Interface variants of a minibinder against 8-oxo-dGTP diphosphatase

The target is 8-oxo-dGTP diphosphatase from Rhodobacterales.

Target sequence: MEFSGAKLVLLIGGQVATLLRDDSANIPYPDMWDFPGGGNEAGETPEQCVLRETHEELGLMLNEEDLIWRQTFESPTVPGTFTWWFAASLPETCMQDVVFGDEGQCWTLMEPSKWLSHPKAIAHFKPRLQTALAAIAEQYVVYPAK

Starting binder sequence: SMERYIALIEAIFRAISAAQTLQMEIDRMEELIESGEVTGEKAEQYRKTIKQNEEEIKGINEKIEKLLELARAEARAIAEAAQ

Here is the predicted structure of the unmutated complex.
Amino acid sequence: MEFSGAKLVLLIGGQVATLLRDDSANIPYPDMWDFPGGGNEAGETPEQCVLRETHEELGLMLNEEDLIWRQTFESPTVPGTFTWWFAASLPETCMQDVVFGDEGQCWTLMEPSKWLSHPKAIAHFKPRLQTALAAIAEQYVVYPAK
Amino acid sequence: SMERYIALIEAIFRAISAAQTLQMEIDRMEELIESGEVTGEKAEQYRKTIKQNEEEIKGINEKIEKLLELARAEARAIAEAAQ
């Protein structure tokens, strides 16, 4: 089965990085809150796709090591394909490194509870965000260096 | 409740972020000592701060573990209520 794109649940300082999609009749989910990501380009791995899109959209230069969770979800619009979802968690100070690209109306940080209850958040992404947050919490522990 | 579960998750992520900030400070101070940019008494000050940050990270990790236990209990309660 082939993947159609990738998305990133990106936490900066414990808040979800999110982008407001353009308010255009020519795109799906116009004027709705989305996550970094997009369609794959020929020859990309899912990791390459999500890292490229995150850099294009938010100016952040992540590495594959920063991706701490992965899961597939079936595409609701392209039968027989998946979307790869990833997660990363960055310190609060990393918000200073964001350089918003020109794709979409704006970006912001939201508390997870605000995103999950937001009327303009893409509705079918809410269970996926919940799954990612639970998985990150179970896996991600910072140990002191020794 | 789902609201309580998410609040616990939010608290966990704030704690993770705080620990990451402390670790970045450790990494930067260690880098400066290793490179020789910071030496002598100032390097000794950095080593004391590193130790303090390491102890604070340890406390934060203990808090995260307690919050995870609470979140798991809440997840179980939500699952049982759905039966």

All structures and outcomes reported here are computed predictions, not measurements.

In the E10I/S17L variant, predicted binding is far weaker than in the starting design, which remains the incumbent. On the binder's first helix, Glu10 hydrogen-bonds to the side chain and backbone of target Ser113, and Ser17 lies against target Gly13. The variant cannot be placed reliably. Isoleucine cannot make those hydrogen bonds and leucine may crowd the loop, so either replacement could be responsible.

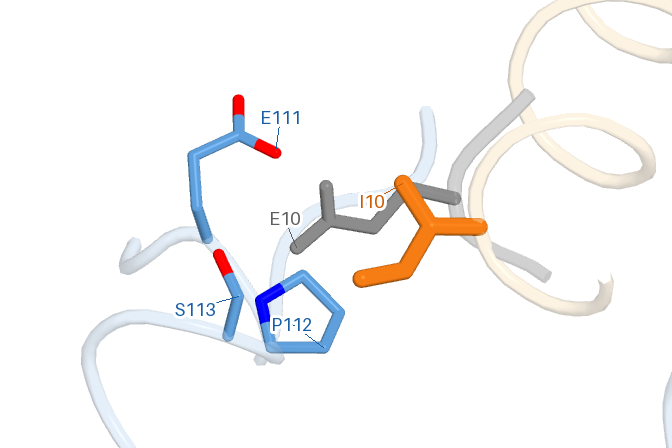
E10I beside target Glu111, Pro112 and Ser113, with the old side chain in gray, the new one in orange and target residues in blue. Only one of the repeated predictions is pictured each time, with dashes for its possible hydrogen bonds; the text goes by what most predictions agree on, which may be fewer bonds.

The binder with L68N is a weaker predicted hit than the incumbent. Leu68, on its second helix, rests against target Ala137, whereas Asn68 hydrogen-bonds to that residue's backbone. The new bond apparently does not make up for the lost nonpolar packing.

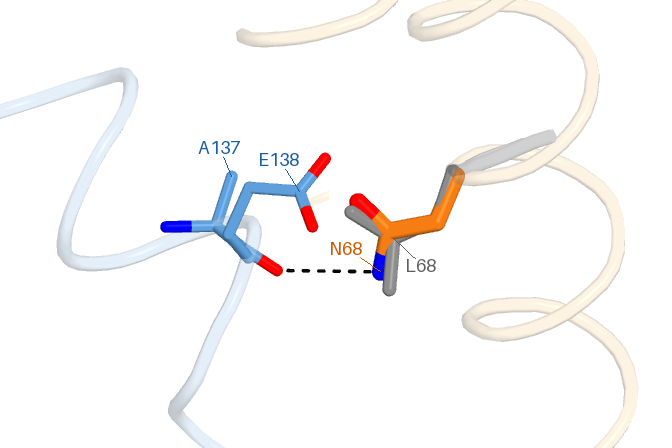
L68N beside target Ala137 and Glu138.

The computed outcome of E54D/N61W is a large loss of binding. On the binder's second helix, Glu54 only grazes target Ala145, while Asn61 contacts target Val142 and hydrogen-bonds to its backbone. No dependable complex emerges for the variant. The bulky tryptophan is the likelier cause, although its effect is not isolated.

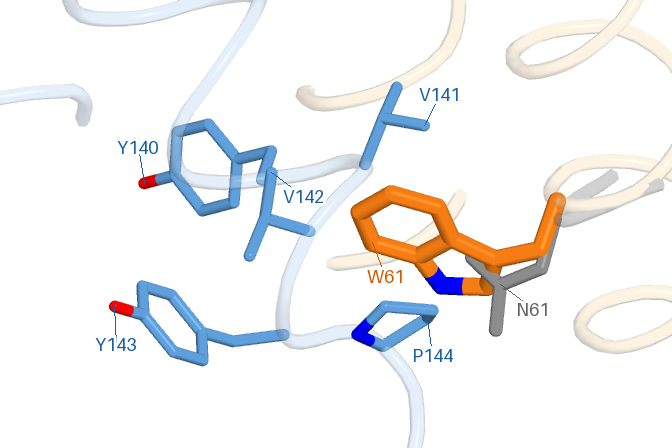
N61W beside the target segment from Tyr140 to Pro144.

In the R14E variant, modelled binding is stronger, and this design becomes the incumbent. Arg14, on the binder's first helix, is at the edge of contact with target Glu111, and Glu14 has no persistent partner, so local contacts do not explain the gain. New contacts appear elsewhere: binder Ile9 meets target Leu133, binder Asn61 meets target Tyr140, and binder Gln23 hydrogen-bonds to the backbone of target Lys146.

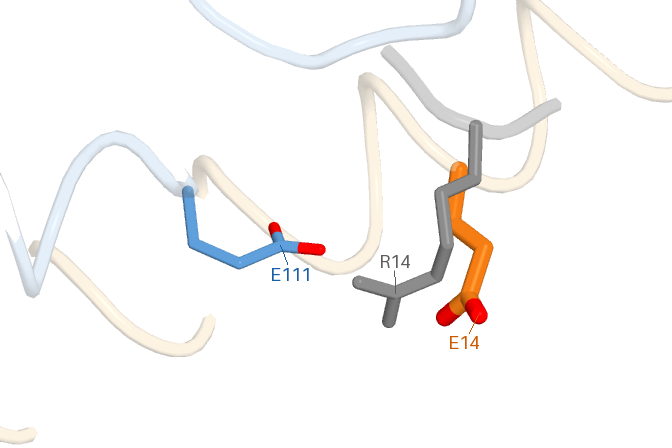
R14E beside target Glu111.

The binder with E10Q/I16L is a far weaker predicted hit than the incumbent and has no reliable docked position. Binder Glu10 normally bonds to target Ser113, close to the like charge of Glu111, and binder Ile16 leans on target Tyr140. Glutamine removes the charge and leucine moves a side-chain branch, but which of these conservative replacements does the damage is unresolved.

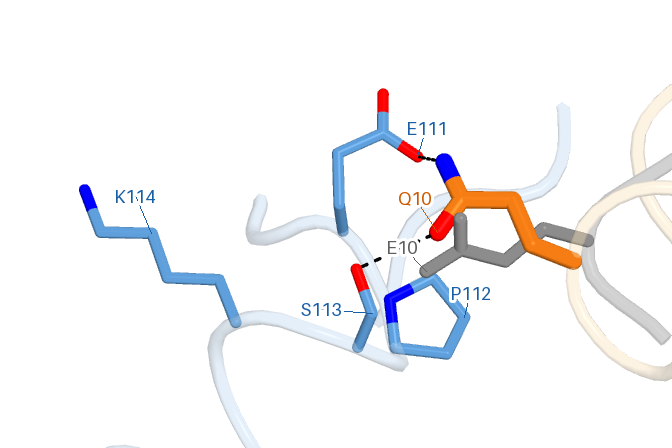
E10Q beside target Glu111, Pro112, Ser113 and Lys114.

The outcome of I57T/R72K is a large loss of predicted binding. On the binder's second helix, Ile57 contacts target Ala145 and Lys146, which the smaller, polar Thr57 fails to hold. Binder Lys72 preserves the salt bridge that arginine makes with target Glu138. Farther away, binder Glu10 loses its contact with target Pro112 and its bond to the Ser113 backbone, suggesting that the pair shifts how the binder sits.

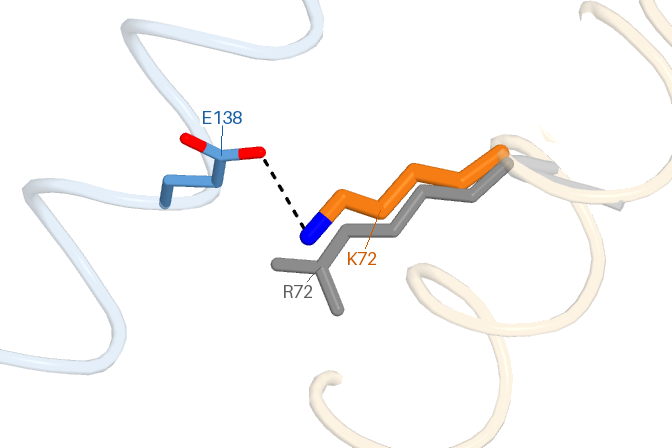
R72K beside target Glu138, with the old binder laid onto the new pose.

In the N61A/L68R variant, the predicted association is stronger, and both replacements join R14E in the incumbent. Binder Ala61 gives up the asparagine's hydrogen bonds to target Tyr140 and the Ala145 backbone. Where binder Leu68 offers only packing, Arg68 hydrogen-bonds to the backbone of target Ala137, Glu138 and Tyr140. Arginine plausibly suits the carbonyl groups exposed at the end of this target helix, though the gain belongs to the pair.

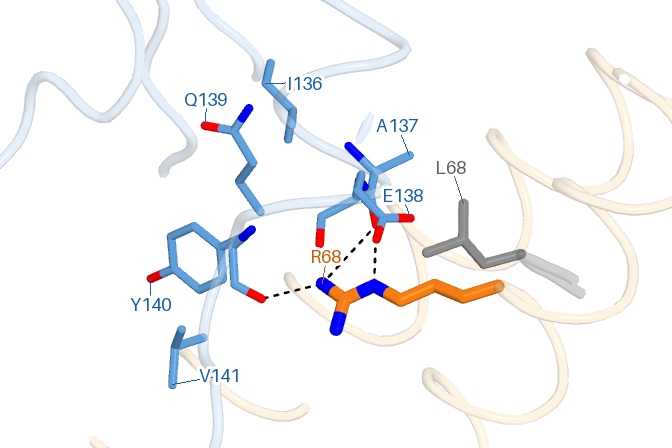
L68R beside the target segment from Ile136 to Val141.

The binder with I16W is a far weaker computed hit than the incumbent. Its Ile16 fits against target Tyr140 and Val142. Trp16 still touches Tyr140, reaches target Ser89 and bonds to the Val141 backbone, but binder Gln20 loses its hold on target Leu90 and Tyr140. The large ring seems to gain contacts at the expense of its neighbor one helical turn away.

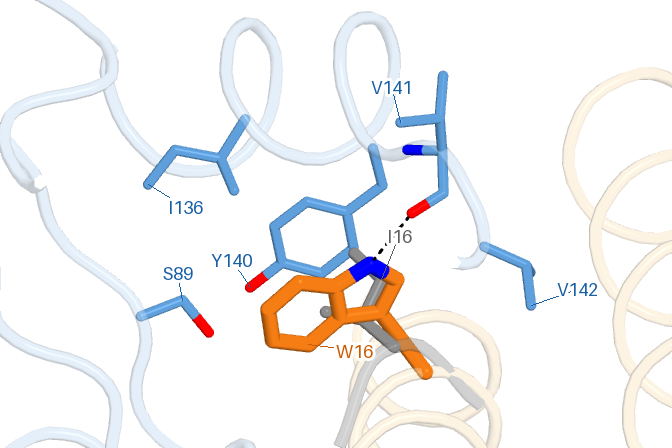
I16W beside target Ser89, Tyr140, Val141 and Val142.

The predicted outcome of Q20F/I57E is a large loss of binding, with no trustworthy model of the complex. Binder Gln20 hydrogen-bonds to target Tyr140 and the Ser89 backbone, and binder Ile57 lies against target Tyr143. Phenylalanine lacks the amide for those bonds, and glutamate puts a charge into a nonpolar contact, so both may contribute.

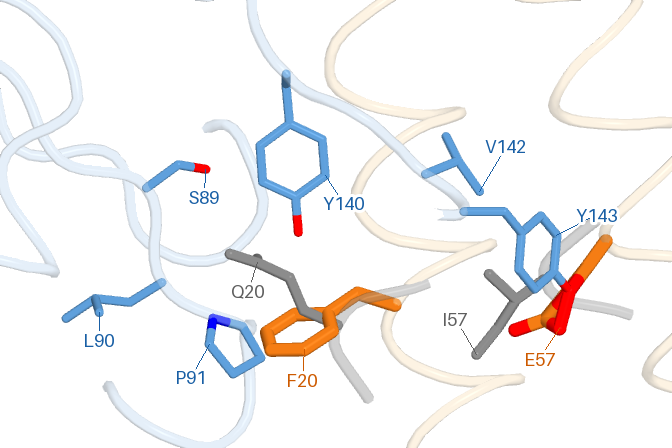
Q20F/I57E with target Ser89, Leu90, Pro91, Tyr140, Val142 and Tyr143.

In the I16Q variant, binding is predicted to be weaker than in the incumbent. Binder Gln16 trades packing against target Tyr140 and Val142 for a hydrogen bond to the Tyr140 backbone. Binder Ser17 and Gln20 also lose their bonds to the target backbone at Glu92 and Ser89. Together with I16W, this suggests that position 16 prefers a nonpolar side chain of moderate size.

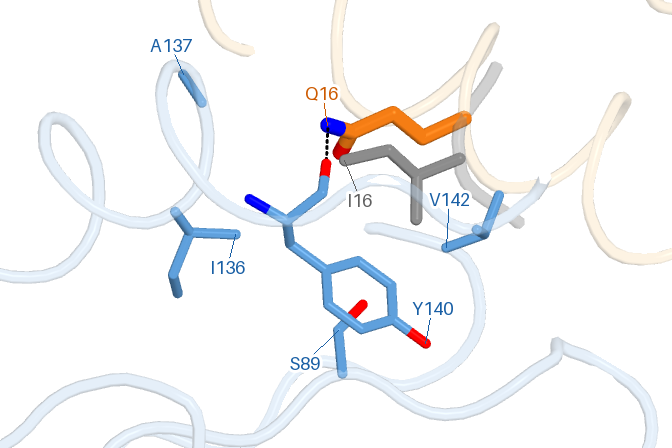
I16Q beside target Ser89, Tyr140 and Val142.

The binder with Q20T is a much weaker modelled hit than the incumbent. Its Thr20 still touches target Pro91 and hydrogen-bonds to Tyr140, but lacks glutamine's bond to the target Ser89 backbone and its packing against Leu90 and Tyr140. Nearby binder residues Phe13, Ser17 and Ala19 also lose contacts. Threonine is probably too short to span this site, making reach important alongside polarity.

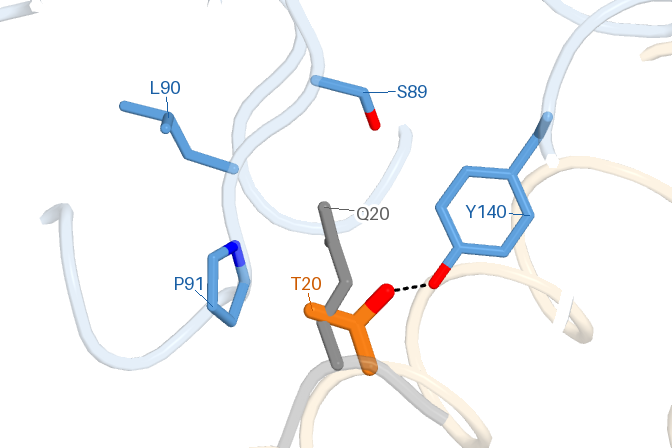
Q20T beside target Ser89, Leu90, Pro91 and Tyr140.

The outcome of E14R/I64A is a loss of predicted binding. Neither residue at binder position 14 holds a lasting target contact, while trimming binder Ile64 to alanine removes its packing against target Val142. Binder Ala19 also loses Val142, and binder Arg68 loses its bond to the target Glu138 backbone. Lost packing is a plausible cause, but the variant also reverses the favorable R14E.

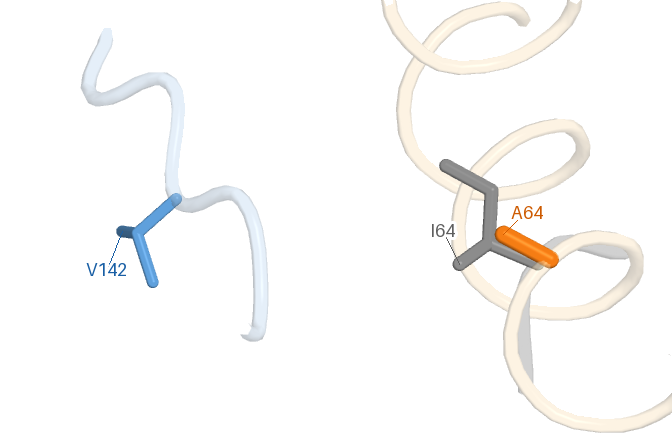
I64A beside target Val142.

In the R68G variant, computed binding is far weaker than in the incumbent, and the binder's placement is uncertain. Glycine has no side chain to replace the bonds from binder Arg68 to the backbone of target Ala137, Glu138 and Tyr140. Its flexibility may also destabilize the binder's second helix.

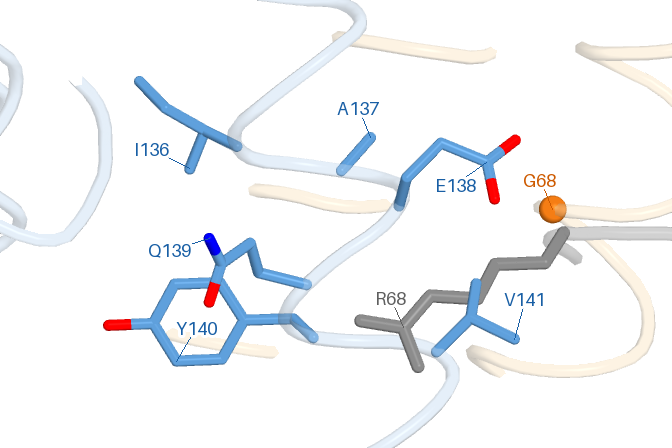
R68G beside the target segment from Ile136 to Val141.

The binder with F13K is a far weaker predicted hit than the incumbent. Its Phe13 occupies a nonpolar patch formed by target Leu11, Gly14, Pro112, Leu133, Ile136 and Ala137. With lysine, no reliable binding mode is found, probably because burying a charge among these residues is costly.

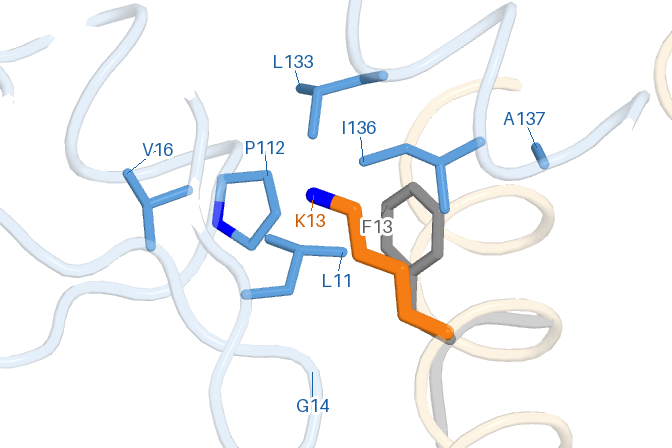
F13K among target Leu11, Pro112, Leu133, Ile136 and Ala137, with the variant laid onto the earlier design's pose.

The outcome of I57V is no real change in predicted binding, and the incumbent stays. Binder Ile57 rests against target Tyr143, whereas the shorter valine only brushes Val142 and Tyr143. Target Val142 gains a contact with binder Ala61 and loses that with Ile16. Close packing at position 57 thus appears dispensable in this design.

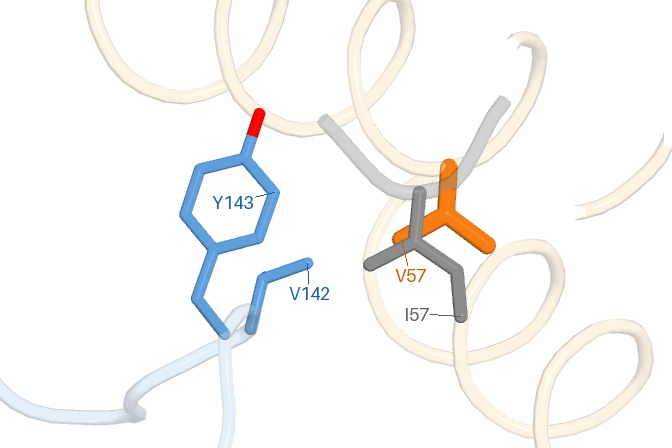
I57V beside target Val142 and Tyr143.

In the F13L/A18K variant, modelled binding is about as strong as in the incumbent, and neither replacement is kept. Binder Leu13 retains the contacts with target Leu11, Leu133, Ile136 and Ala137, though not Gly14 or Pro112. Binder position 18 has no stable target contact as alanine or lysine. Set against F13K, this suggests that position 13 needs nonpolar bulk more than an aromatic ring.

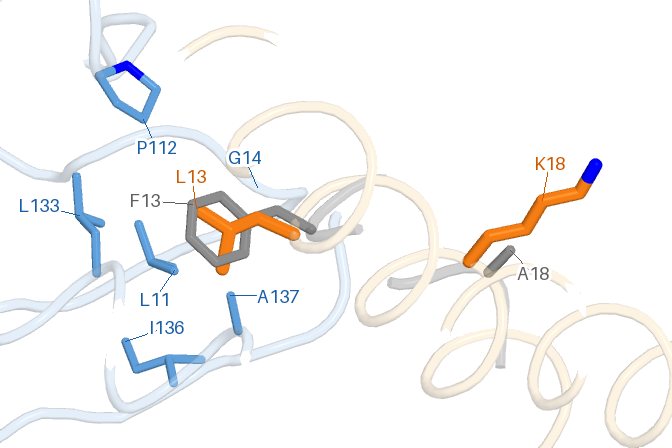
F13L/A18K with target Leu11, Gly14, Pro112, Leu133, Ile136 and Ala137.

The binder with I9L is a stronger predicted hit and becomes the incumbent. On its first helix, Ile9 touches target Ala137, whereas Leu9 meets target Leu133, part of the patch around binder Phe13. Leucine's branching may fit this surface better, and it generally favors helices more than isoleucine does. The gain comes although binder Ile16 loses contact with target Val142.

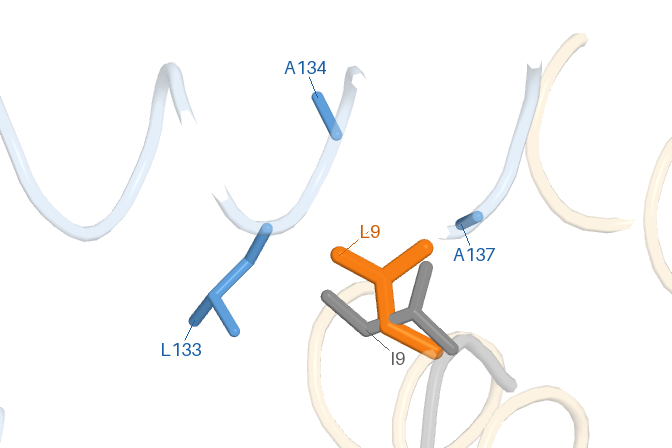
I9L beside target Leu133, Ala134 and Ala137.

The computed outcome of M2N is essentially unchanged binding, so the incumbent stands. Met2, near the binder's amino terminus, scarcely reaches target Gln130. Asn2 hydrogen-bonds to that residue, and binder Ile6 also comes into contact with it. A bond at the rim of the interface may add little because water can satisfy the same groups.

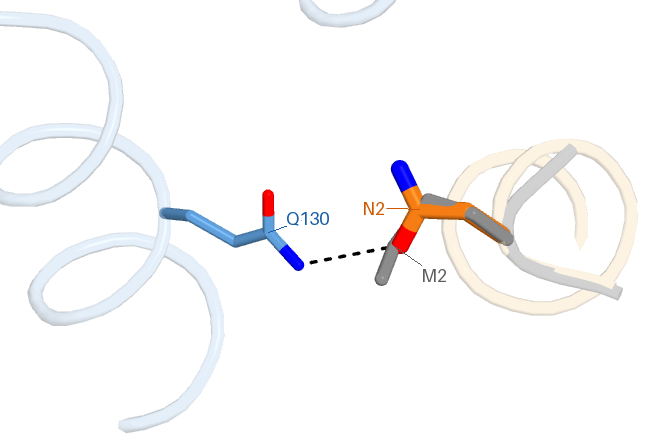
M2N beside target Gln130.

In the M24K variant, predicted binding is comparable to that of the incumbent, which is retained. Met24, on the binder's first helix, lies against target Pro91, while Lys24 instead hydrogen-bonds to target Thr93. The nonpolar and polar contacts appear to be of similar value here.

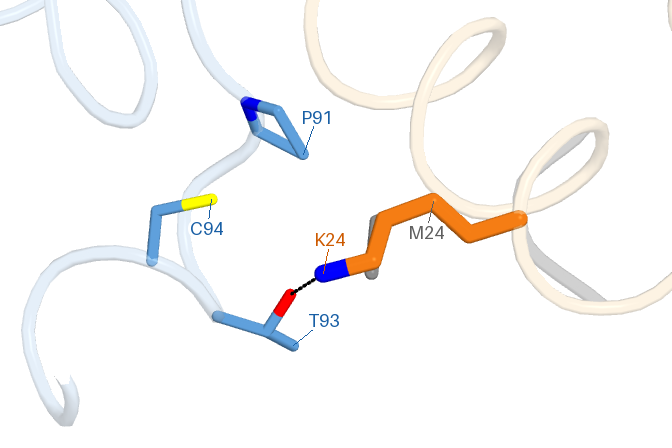
M24K beside target Pro91, Thr93 and Cys94.

The best design overall carries I9L/R14E/N61A/L68R. Its predicted binding is far stronger than that of the starting design, and its interface is modelled with confidence.

Final binder sequence: SMERYIALLEAIFEAISAAQTLQMEIDRMEELIESGEVTGEKAEQYRKTIKQNEEEIKGIAEKIEKLRELARAEARAIAEAAQ

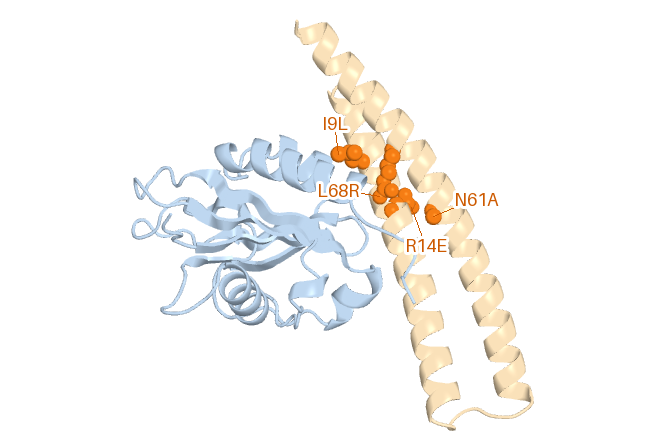
The whole final complex, with the target in pale blue, the binder in pale orange and the side chains that differ from the start as orange spheres.

The predictions favor a binder whose first helix presents a nonpolar face to target Leu11, Leu133, Ile136, Ala137 and Tyr140. That face has phenylalanine at position 13, where leucine also appears tolerated, leucine at 9 and isoleucine at 16. Beside it, binder Gln20 supplies the length and hydrogen bonding to link target Ser89 and Tyr140. Binder Glu10, bonded to target Ser113, seems worth keeping, although it is replaced only in paired variants. Glutamate is preferred to arginine at binder position 14, without a direct contact to explain it.

On the second helix, the predictions favor Arg68 reaching the target backbone at Ala137, Glu138 and Tyr140, together with a small Ala61. Binder Ile64 against target Val142 and binder Arg72 paired with target Glu138 complete this side, though their separate contributions are untested. Binder positions 2 and 24 accept the polar replacements tried, and 57 accepts valine. The changes to avoid in the binder are a buried charge at 13, a very bulky or polar side chain at 16, a shortened one at 20, and glycine or asparagine at 68. Against this target, an added hydrogen bond is not expected to help by itself when it costs established packing.